Side-chain changes in a minibinder against a cupredoxin domain-containing protein

The starting design is a helical minibinder of 92 residues, modelled against the loops of a cupredoxin domain-containing protein from a Geodermatophilaceae bacterium.

Target sequence: MLVGCGGGGGEDTGGDDGEAAGTITIADFAYGEPLTVAPEALIRVVNEDSASHDVDATDGTSFNTDLLGQGEELTFNAPSEEGTYDFTCSEHPQMSGQLIVAA

Starting design: QKVRPPRKPTAQEYAWLAEVAYELIVGDFSESERQVRDLTISIRRFGLDVLLPYLARMEDYARRGDEISMRMVAIEFREEVLRIYEEFLRNQ

The predicted pose of the binder on its target:
């Protein structure tokens, strides 16, 4: 069991889609419309592409997921601070998305 | 942050590379320098090092504002991507 060090990233829980506040569905090399969620909200990610994708905050610290293969999903927690968080896919940096954190 | 060894692209990724290359030919030139830098990251991760000289030339032309030269290199780049993709499909 690892304790996260500095930075406000959530831990990947893998396969737990219970009370998610929103879902990022990855398809066609796109993340879809920005989600708006409360601080620390649980966010589900589902990859429908055969290519692997992740969700990697461009600030380098706020959240970083593992790669999701086709049909895989995971969850992560939104940052605790309000704001707008840009993210990309580490394999396909042209893919960009936005997560909005607001109370 | 994430450092992964190079891997071969999937068929879907080859098709995606061709689409991105087409956007460099016909898209908004003001975005081209960023688009070339982003594409270079993917090409390195796919281990397609034969394509890196094209990307370097495109980035240099984009930085200099030489739209015509950048797009001519993008055409050559896309032709090479399609040739590699066809070879990949043949060897499956």
């Amino acid at each position: 069991m690892l304790v996260g060090c500095g930075g406000g990233g959530g831990e990947d829980t893998g396969g737990d889609d219970g009370e998610a506040a929103g879902t990022i569905t990855i398809a066609d090399f796109a993340y879809g419309e920005p989600l708006t969620v409360a601080p620390e909200a649980l966010i589900r990610v589902v990859n429908e592409d055969s290519a692997s994708h992740d969700v990697d905050a461009t600030d380098g610290t706020s959240f970083n997921t593992d790669l999701l293969g086709q049909g895989e999903e995971l969850t992560f927690n939104a940052p605790s601070e309000e704001g707008t968080y840009d993210f990309t896919c580490s394999e396909h940096p042209q893919m960009s998305g936005q997560l909005i954190v607001a109370a | 942050q994430k450092v992964r060894p190079p891997r071969k692209p999937t068929a879907q990724e080859y098709a995606w590379l061709a689409e991105v290359a087409y956007e460099l030919i016909v898209g908004d030139f003001s975005e081209s320098e960023r688009q070339v830098r982003d594409l270079t990251i993917s090409i390195r991760r796919f281990g397609l090092d034969v394509l890196l000289p094209y990307l370097a030339r495109m980035e240099d032309y984009a930085r200099r504002g030489d739209e015509i030269s950048m797009r001519m290199v993008a055409i050559e780049f896309r032709e090479e991507v399609l040739r590699i993709y066809e070879e990949f499909l043949r060897n499956q």

The binder's N-terminal loop forms salt bridges through Lys2, Arg4 and Arg7 with an acidic patch made of target Asp54 and Glu91. Helix 1 sets Gln12, Glu13 and Trp16 around target Phe29, while helix 2 lays Asp38, Ile41 and Ser42 along the target loop from Glu91 to Gln94. All structures and binding outcomes here are computed predictions, not measurements.

1. The first candidate combines W16K and V20L in helix 1. Binder Trp16 rests against target Phe29, His92 and Gln94, and Val20 grazes that glutamine. Our model estimates that the pair greatly diminishes binding. The candidate cannot be placed reliably on the target. Trading a broad aromatic ring for a flexible, charged chain is a plausible cause, although V20L may contribute.

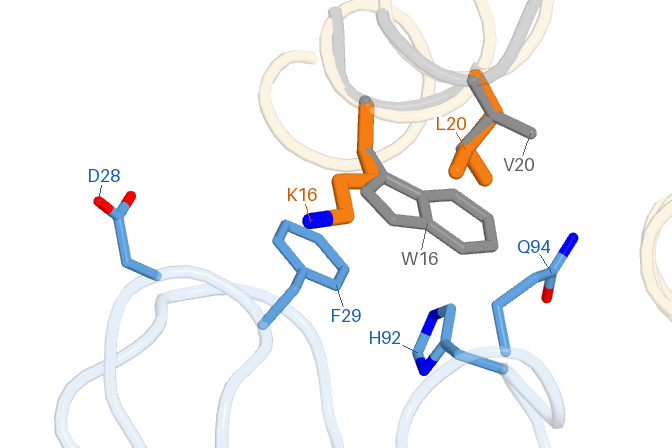
W16K and V20L laid onto the earlier design's pose, with old side chains gray, new ones orange, and target Asp28, Phe29, His92 and Gln94 blue. Each close-up shows one of several predicted models, with close polar atoms joined by dashes; a bond that most other predictions lack is treated as absent in the text.

2. E19R reverses the charge of a helix 1 residue with no stable target contact. The predictions read as a probable gain in affinity. Arg19 forms a salt bridge with target Asp28, apparently exploiting a negative charge that glutamate would repel. The change is carried forward.

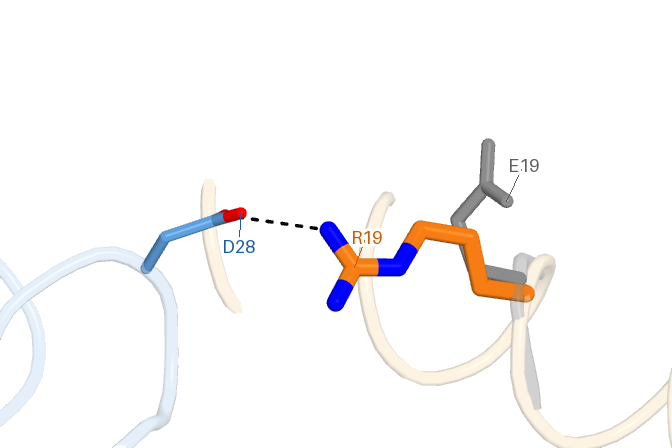
E19R beside target Asp28.

3. W16Y puts a smaller aromatic ring where binder Trp16 meets target Phe29, His92 and Gln94. Our model suggests that this hinders recognition of the target. Tyrosine keeps the first two contacts but loses the third, so the larger indole may be needed to span the patch. Trp16 stays.

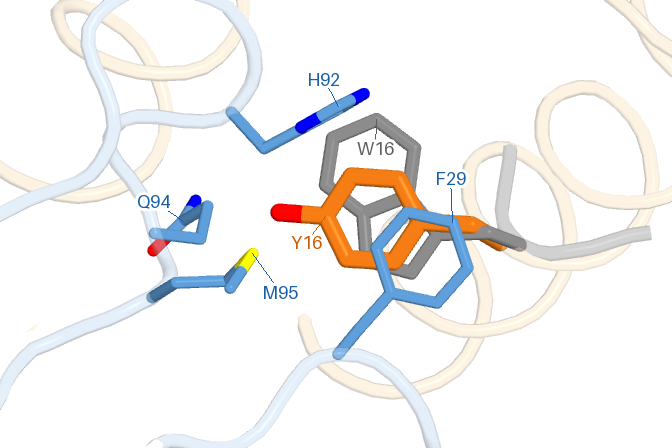
W16Y with target Phe29, His92, Gln94 and Met95.

4. D38N in helix 2 is paired with E79D in helix 4. Binder Asp38 lies against target Pro93 and Gln94, whereas Glu79 has no lasting target contact. With both changes, the modelled complex seems more tightly bound. Neither position changes partners, so the contacts do not explain the gain or show which change supplies it. Both are carried forward.

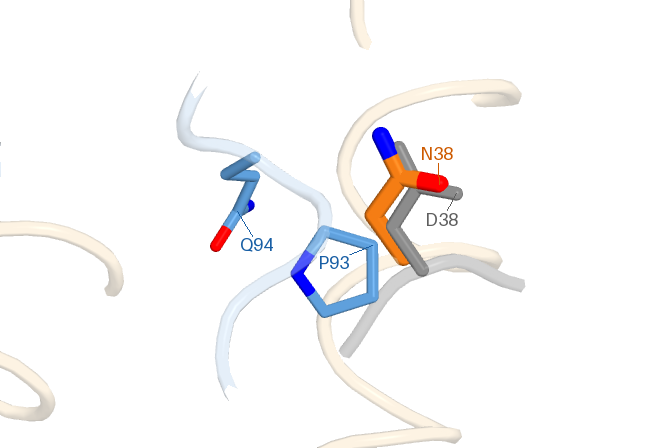
D38N with target Pro93 and Gln94.

5. R45H replaces a helix 2 arginine that, in the best design so far, lies against target Glu91 and forms a salt bridge with it. Predicted binding is down relative to that design. His45 still touches the glutamate but offers a hydrogen bond in place of the bridge, probably a poorer match for a negative charge. Arg45 stays.

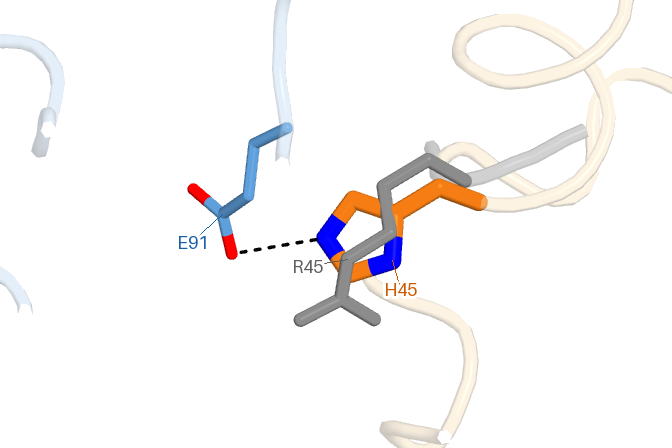
R45H beside target Glu91.

6. Q12L and V20T both alter helix 1. Binder Gln12 touches target Phe29 and hydrogen-bonds to Asp49, Ser50 and the backbone of Ser50 and Ala51; binder Val20 now rests on target Gln94. Our model estimates a large loss of binding, and neither change is kept. Thr20 preserves its contact, but Leu12 retains only target Phe29. The likeliest cost is the hydrogen bonding that leucine's side chain cannot provide.

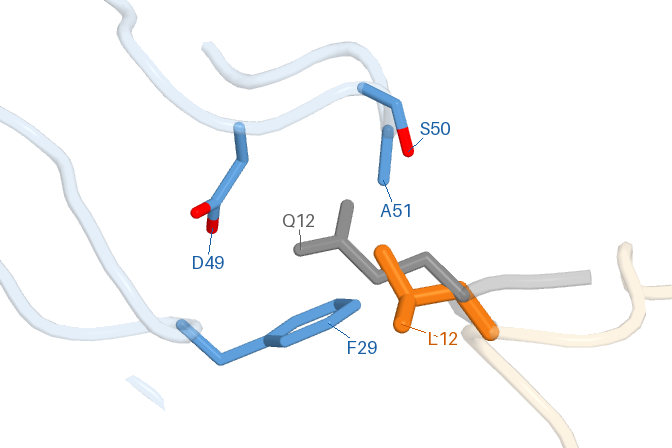
Q12L with target Phe29, Asp49, Ser50 and Ala51.

7. Q35H and R45F alter helix 2, where Gln35 has a backbone hydrogen bond with target Gln94 and Arg45 pairs with target Glu91. The computed result points to a large loss in affinity. Both new rings touch the same partners, but the hydrogen bond and salt bridge are gone, suggesting that packing alone is a poor substitute. The pair is set aside.

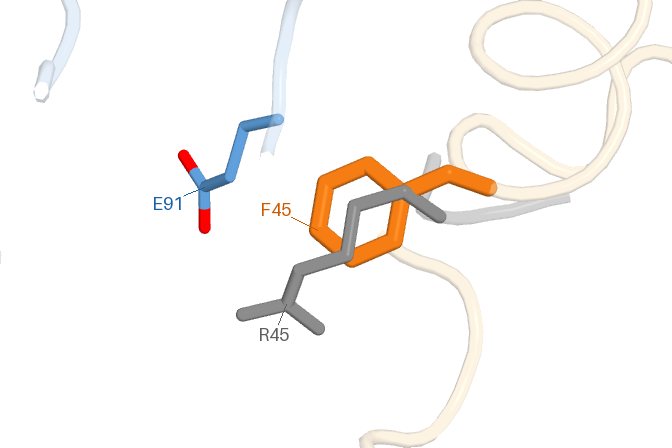
R45F beside target Glu91.

8. T10V in the N-terminal loop accompanies S32A in helix 2. Binder Thr10 only brushes target Ser50 and Ala51, and binder Ser32 makes no persistent contact. Our model suggests that the pair enhances recognition. Val10 settles against target Ala51, binder Ala32 remains unengaged, and binder Asn38 loses contact with target Gln94. A methyl in place of a hydroxyl may suit the target's alanine, though S32A could also help by favoring the helix. Both are carried forward.

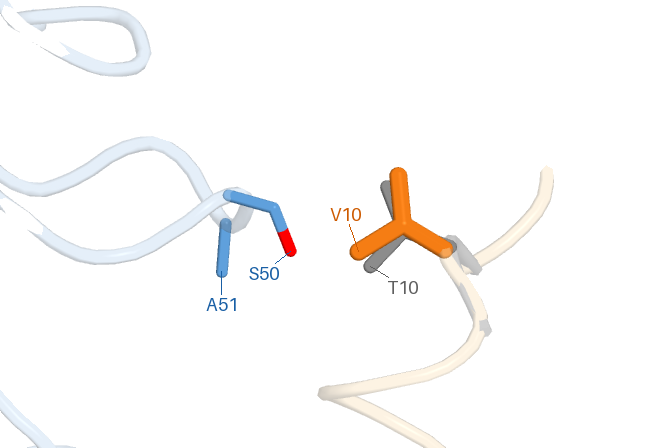
T10V with target Ser50 and Ala51.

9. V20T, now alone, introduces a hydroxyl where binder Val20 meets target Gln94. The modelled complex seems about as tightly bound, and Val20 stays. Thr20 only skims the glutamine, while binder Asn38 regains contact with it. This tolerance implicates Q12L as the main liability in candidate 6.

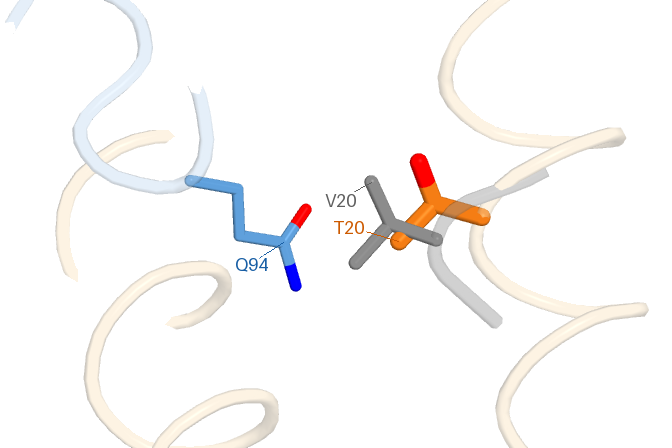
V20T beside target Gln94.

10. F46Q replaces a helix 2 phenylalanine that scarcely reaches target His92. Predicted binding is far down against the best design so far. Gln46 is equally peripheral; elsewhere, binder Arg4 loses its bridge to target Asp54 and binder Asn38 regains target Gln94. The local contacts do not explain the loss, but the ring may support the binder's own structure. Phe46 stays.

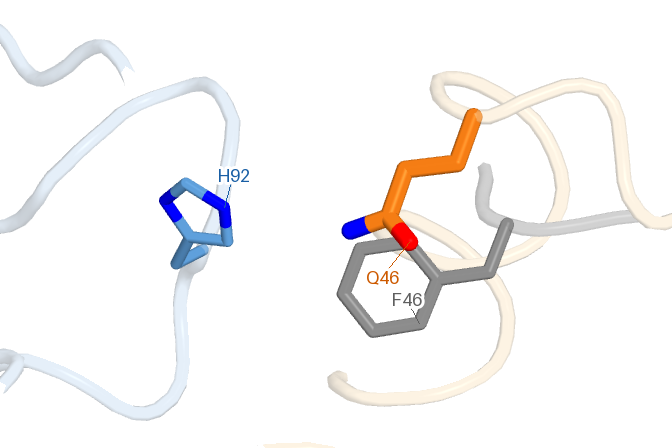
F46Q near target His92.

11. E13N shortens and neutralizes a helix 1 glutamate that fits against target Phe29, Ala51 and His92 and hydrogen-bonds to the histidine. Our model estimates sharply diminished binding, so Glu13 stays. Asn13 hardly reaches these partners and lacks the hydrogen bond. Binder Arg7 and Asn38 gain contacts, while Arg4, Val10 and Gln35 lose some, suggesting that glutamate's reach and charge help seat the wider interface.

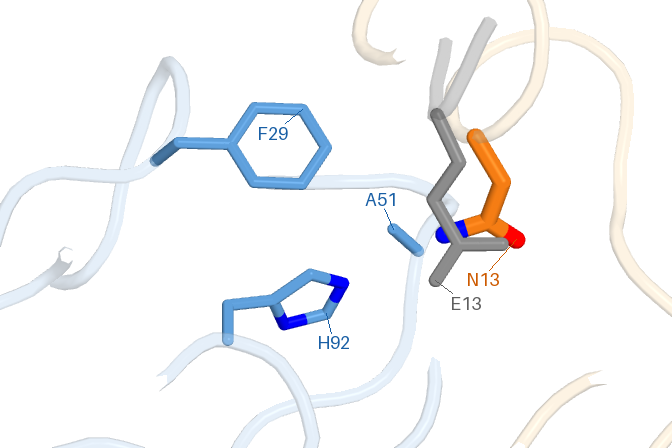
E13N with target Phe29, Ala51 and His92.

12. V10F enlarges the binder loop residue resting on target Ala51. The prediction reads as no real difference in affinity, and Val10 stays. Phe10 covers target Ser50 as well, and binder Phe46 closes against target His92. There appears to be room for extra bulk here but little reward for it.

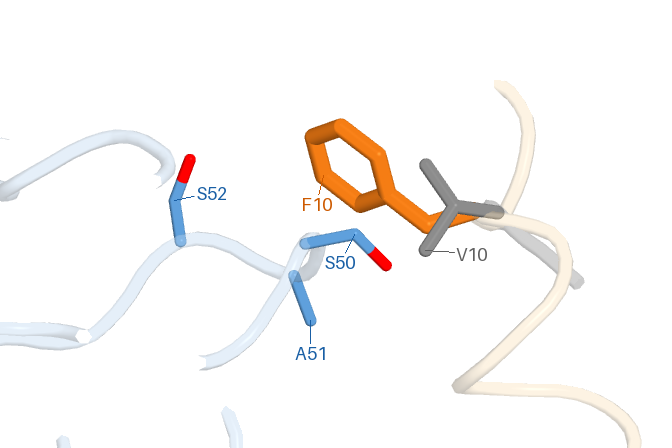
V10F with target Ser50, Ala51 and Ser52.

13. R4K comes with W16R. Binder Arg4 bridges target Asp54 and Glu91, lies on Leu67 and hydrogen-bonds to Ser90; binder Trp16 covers target Phe29, His92 and Gln94. Our model suggests severely hindered recognition, and neither change is kept. No dependable bound arrangement emerges. Lysine lacks arginine's branched hydrogen-bonding group, and arginine lacks tryptophan's broad nonpolar face, so either change could be responsible.

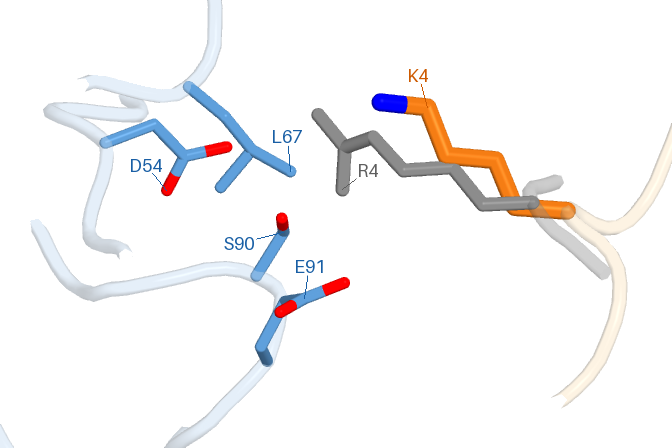
R4K laid onto the earlier design's pose, with target Asp54, Leu67, Ser90 and Glu91.

14. R4G and W16I remove the binder side chain bridging target Asp54 and Glu91 and shrink the one covering target Phe29 and His92. The modelled complex seems far more loosely bound, and the pair is dropped. The binder's placement is again uncertain. Keeping position 16 hydrophobic appears insufficient when Arg4 is also lost, though the two effects cannot be separated.

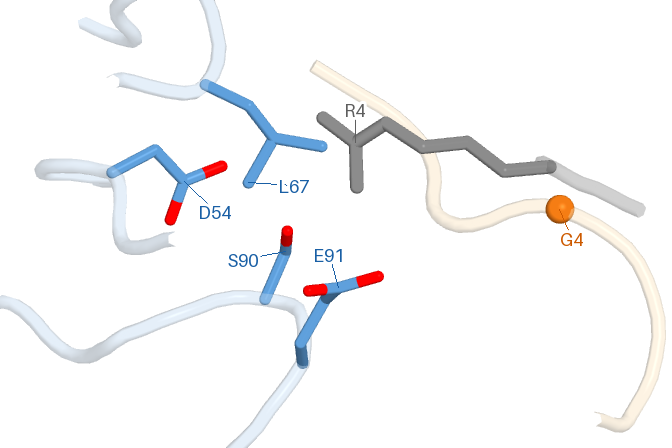
R4G with target Asp54, Leu67, Ser90 and Glu91.

15. L39F and R45K alter helix 2, where Leu39 grazes target Gln94 and Arg45 pairs with target Glu91. Expected binding is down against the best design so far, which stands. Phe39 remains marginal, and Lys45 touches the glutamate without a salt bridge. Binder Arg4 also loses its polar links to target Asp54, Ser90 and Glu91. Positive charge alone may not sustain this network, although L39F could share responsibility.

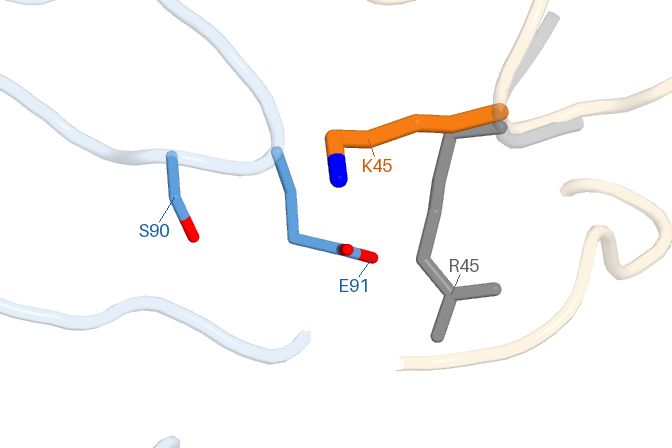
R45K with target Ser90 and Glu91.

16. E13M places a long, nonpolar side chain where binder Glu13 meets target Phe29, Ala51 and His92. Our model estimates greatly diminished binding, and Glu13 stays. The candidate finds no well-defined position on the target. Together with E13N, this suggests that neither length nor polarity suffices alone, and that the site prefers a carboxylate able to reach the histidine.

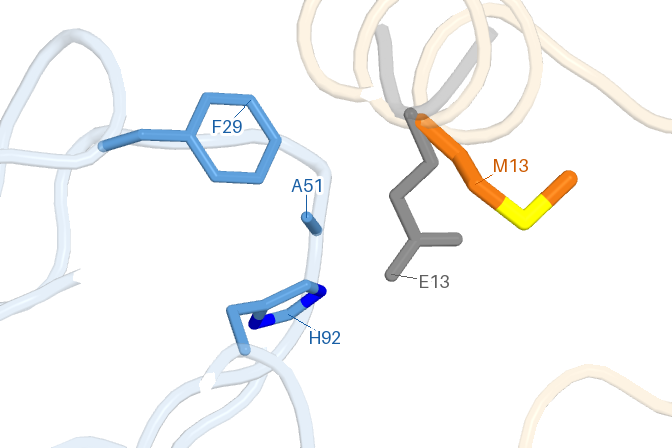
E13M laid onto the earlier design's pose, with target Phe29, Ala51 and His92.

17. Q12K and R19F replace the helix 1 residues that hydrogen-bond to the target's Asp49 to Ala51 loop and pair with its Asp28, respectively. The predictions indicate a large loss in affinity, and neither change is kept. Lys12 still touches target Phe29 and bridges to Asp28 and Asp49, while binder Phe19 has no stable partner. Binder Lys2 also gains a bridge to target Asp56. These new charge pairs apparently cannot repay the loss of the glutamine's hydrogen bonds and the arginine's bridge.

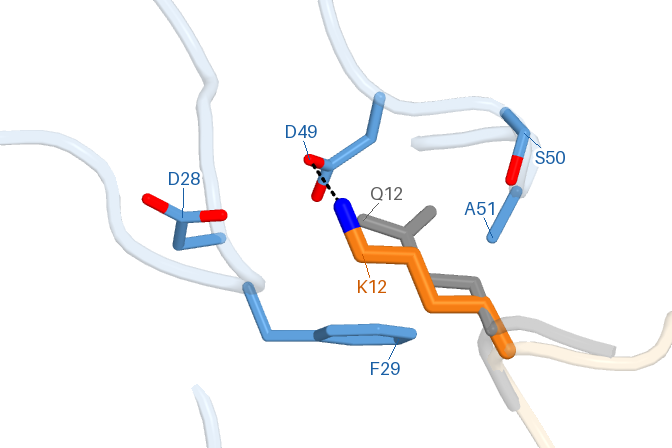
Q12K with target Asp28, Phe29, Asp49, Ser50 and Ala51.

The best design overall is candidate 8, which carries T10V, E19R, S32A, D38N and E79D. It is predicted to bind far better than the starting design, with a confidently modelled interface.

Final design: QKVRPPRKPVAQEYAWLARVAYELIVGDFSEAERQVRNLTISIRRFGLDVLLPYLARMEDYARRGDEISMRMVAIEFRDEVLRIYEEFLRNQ

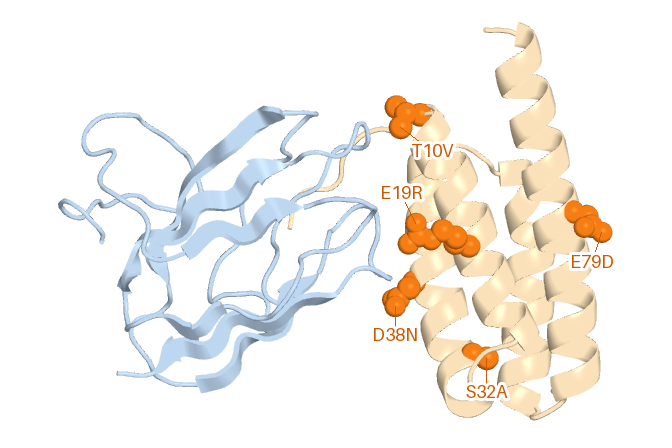
The final complex, with the target pale blue, the binder pale orange and side chains that differ from the start as orange spheres.

For this target, the predictions favor a binder whose helix 1 presents glutamine at 12 to hydrogen-bond with the target's Asp49 to Ala51 loop, glutamate at 13 to reach target His92, and tryptophan at 16 to span target Phe29, His92 and Gln94. Around this center they favor arginines facing target acids: position 4 toward Asp54 and Glu91, positions 7 and 45 toward Glu91, and position 19 toward Asp28. Binder Gln35, Asn38, Ile41 and Ser42 complete the contact with the target's Glu91 to Gln94 loop.

Binder position 10 accepts valine or phenylalanine, and position 20 valine or threonine. The predictions argue against shrinking or charging binder Trp16, replacing Phe46 with a polar residue despite its slight contact, and exchanging well-placed hydrogen bonds or salt bridges for nonpolar bulk.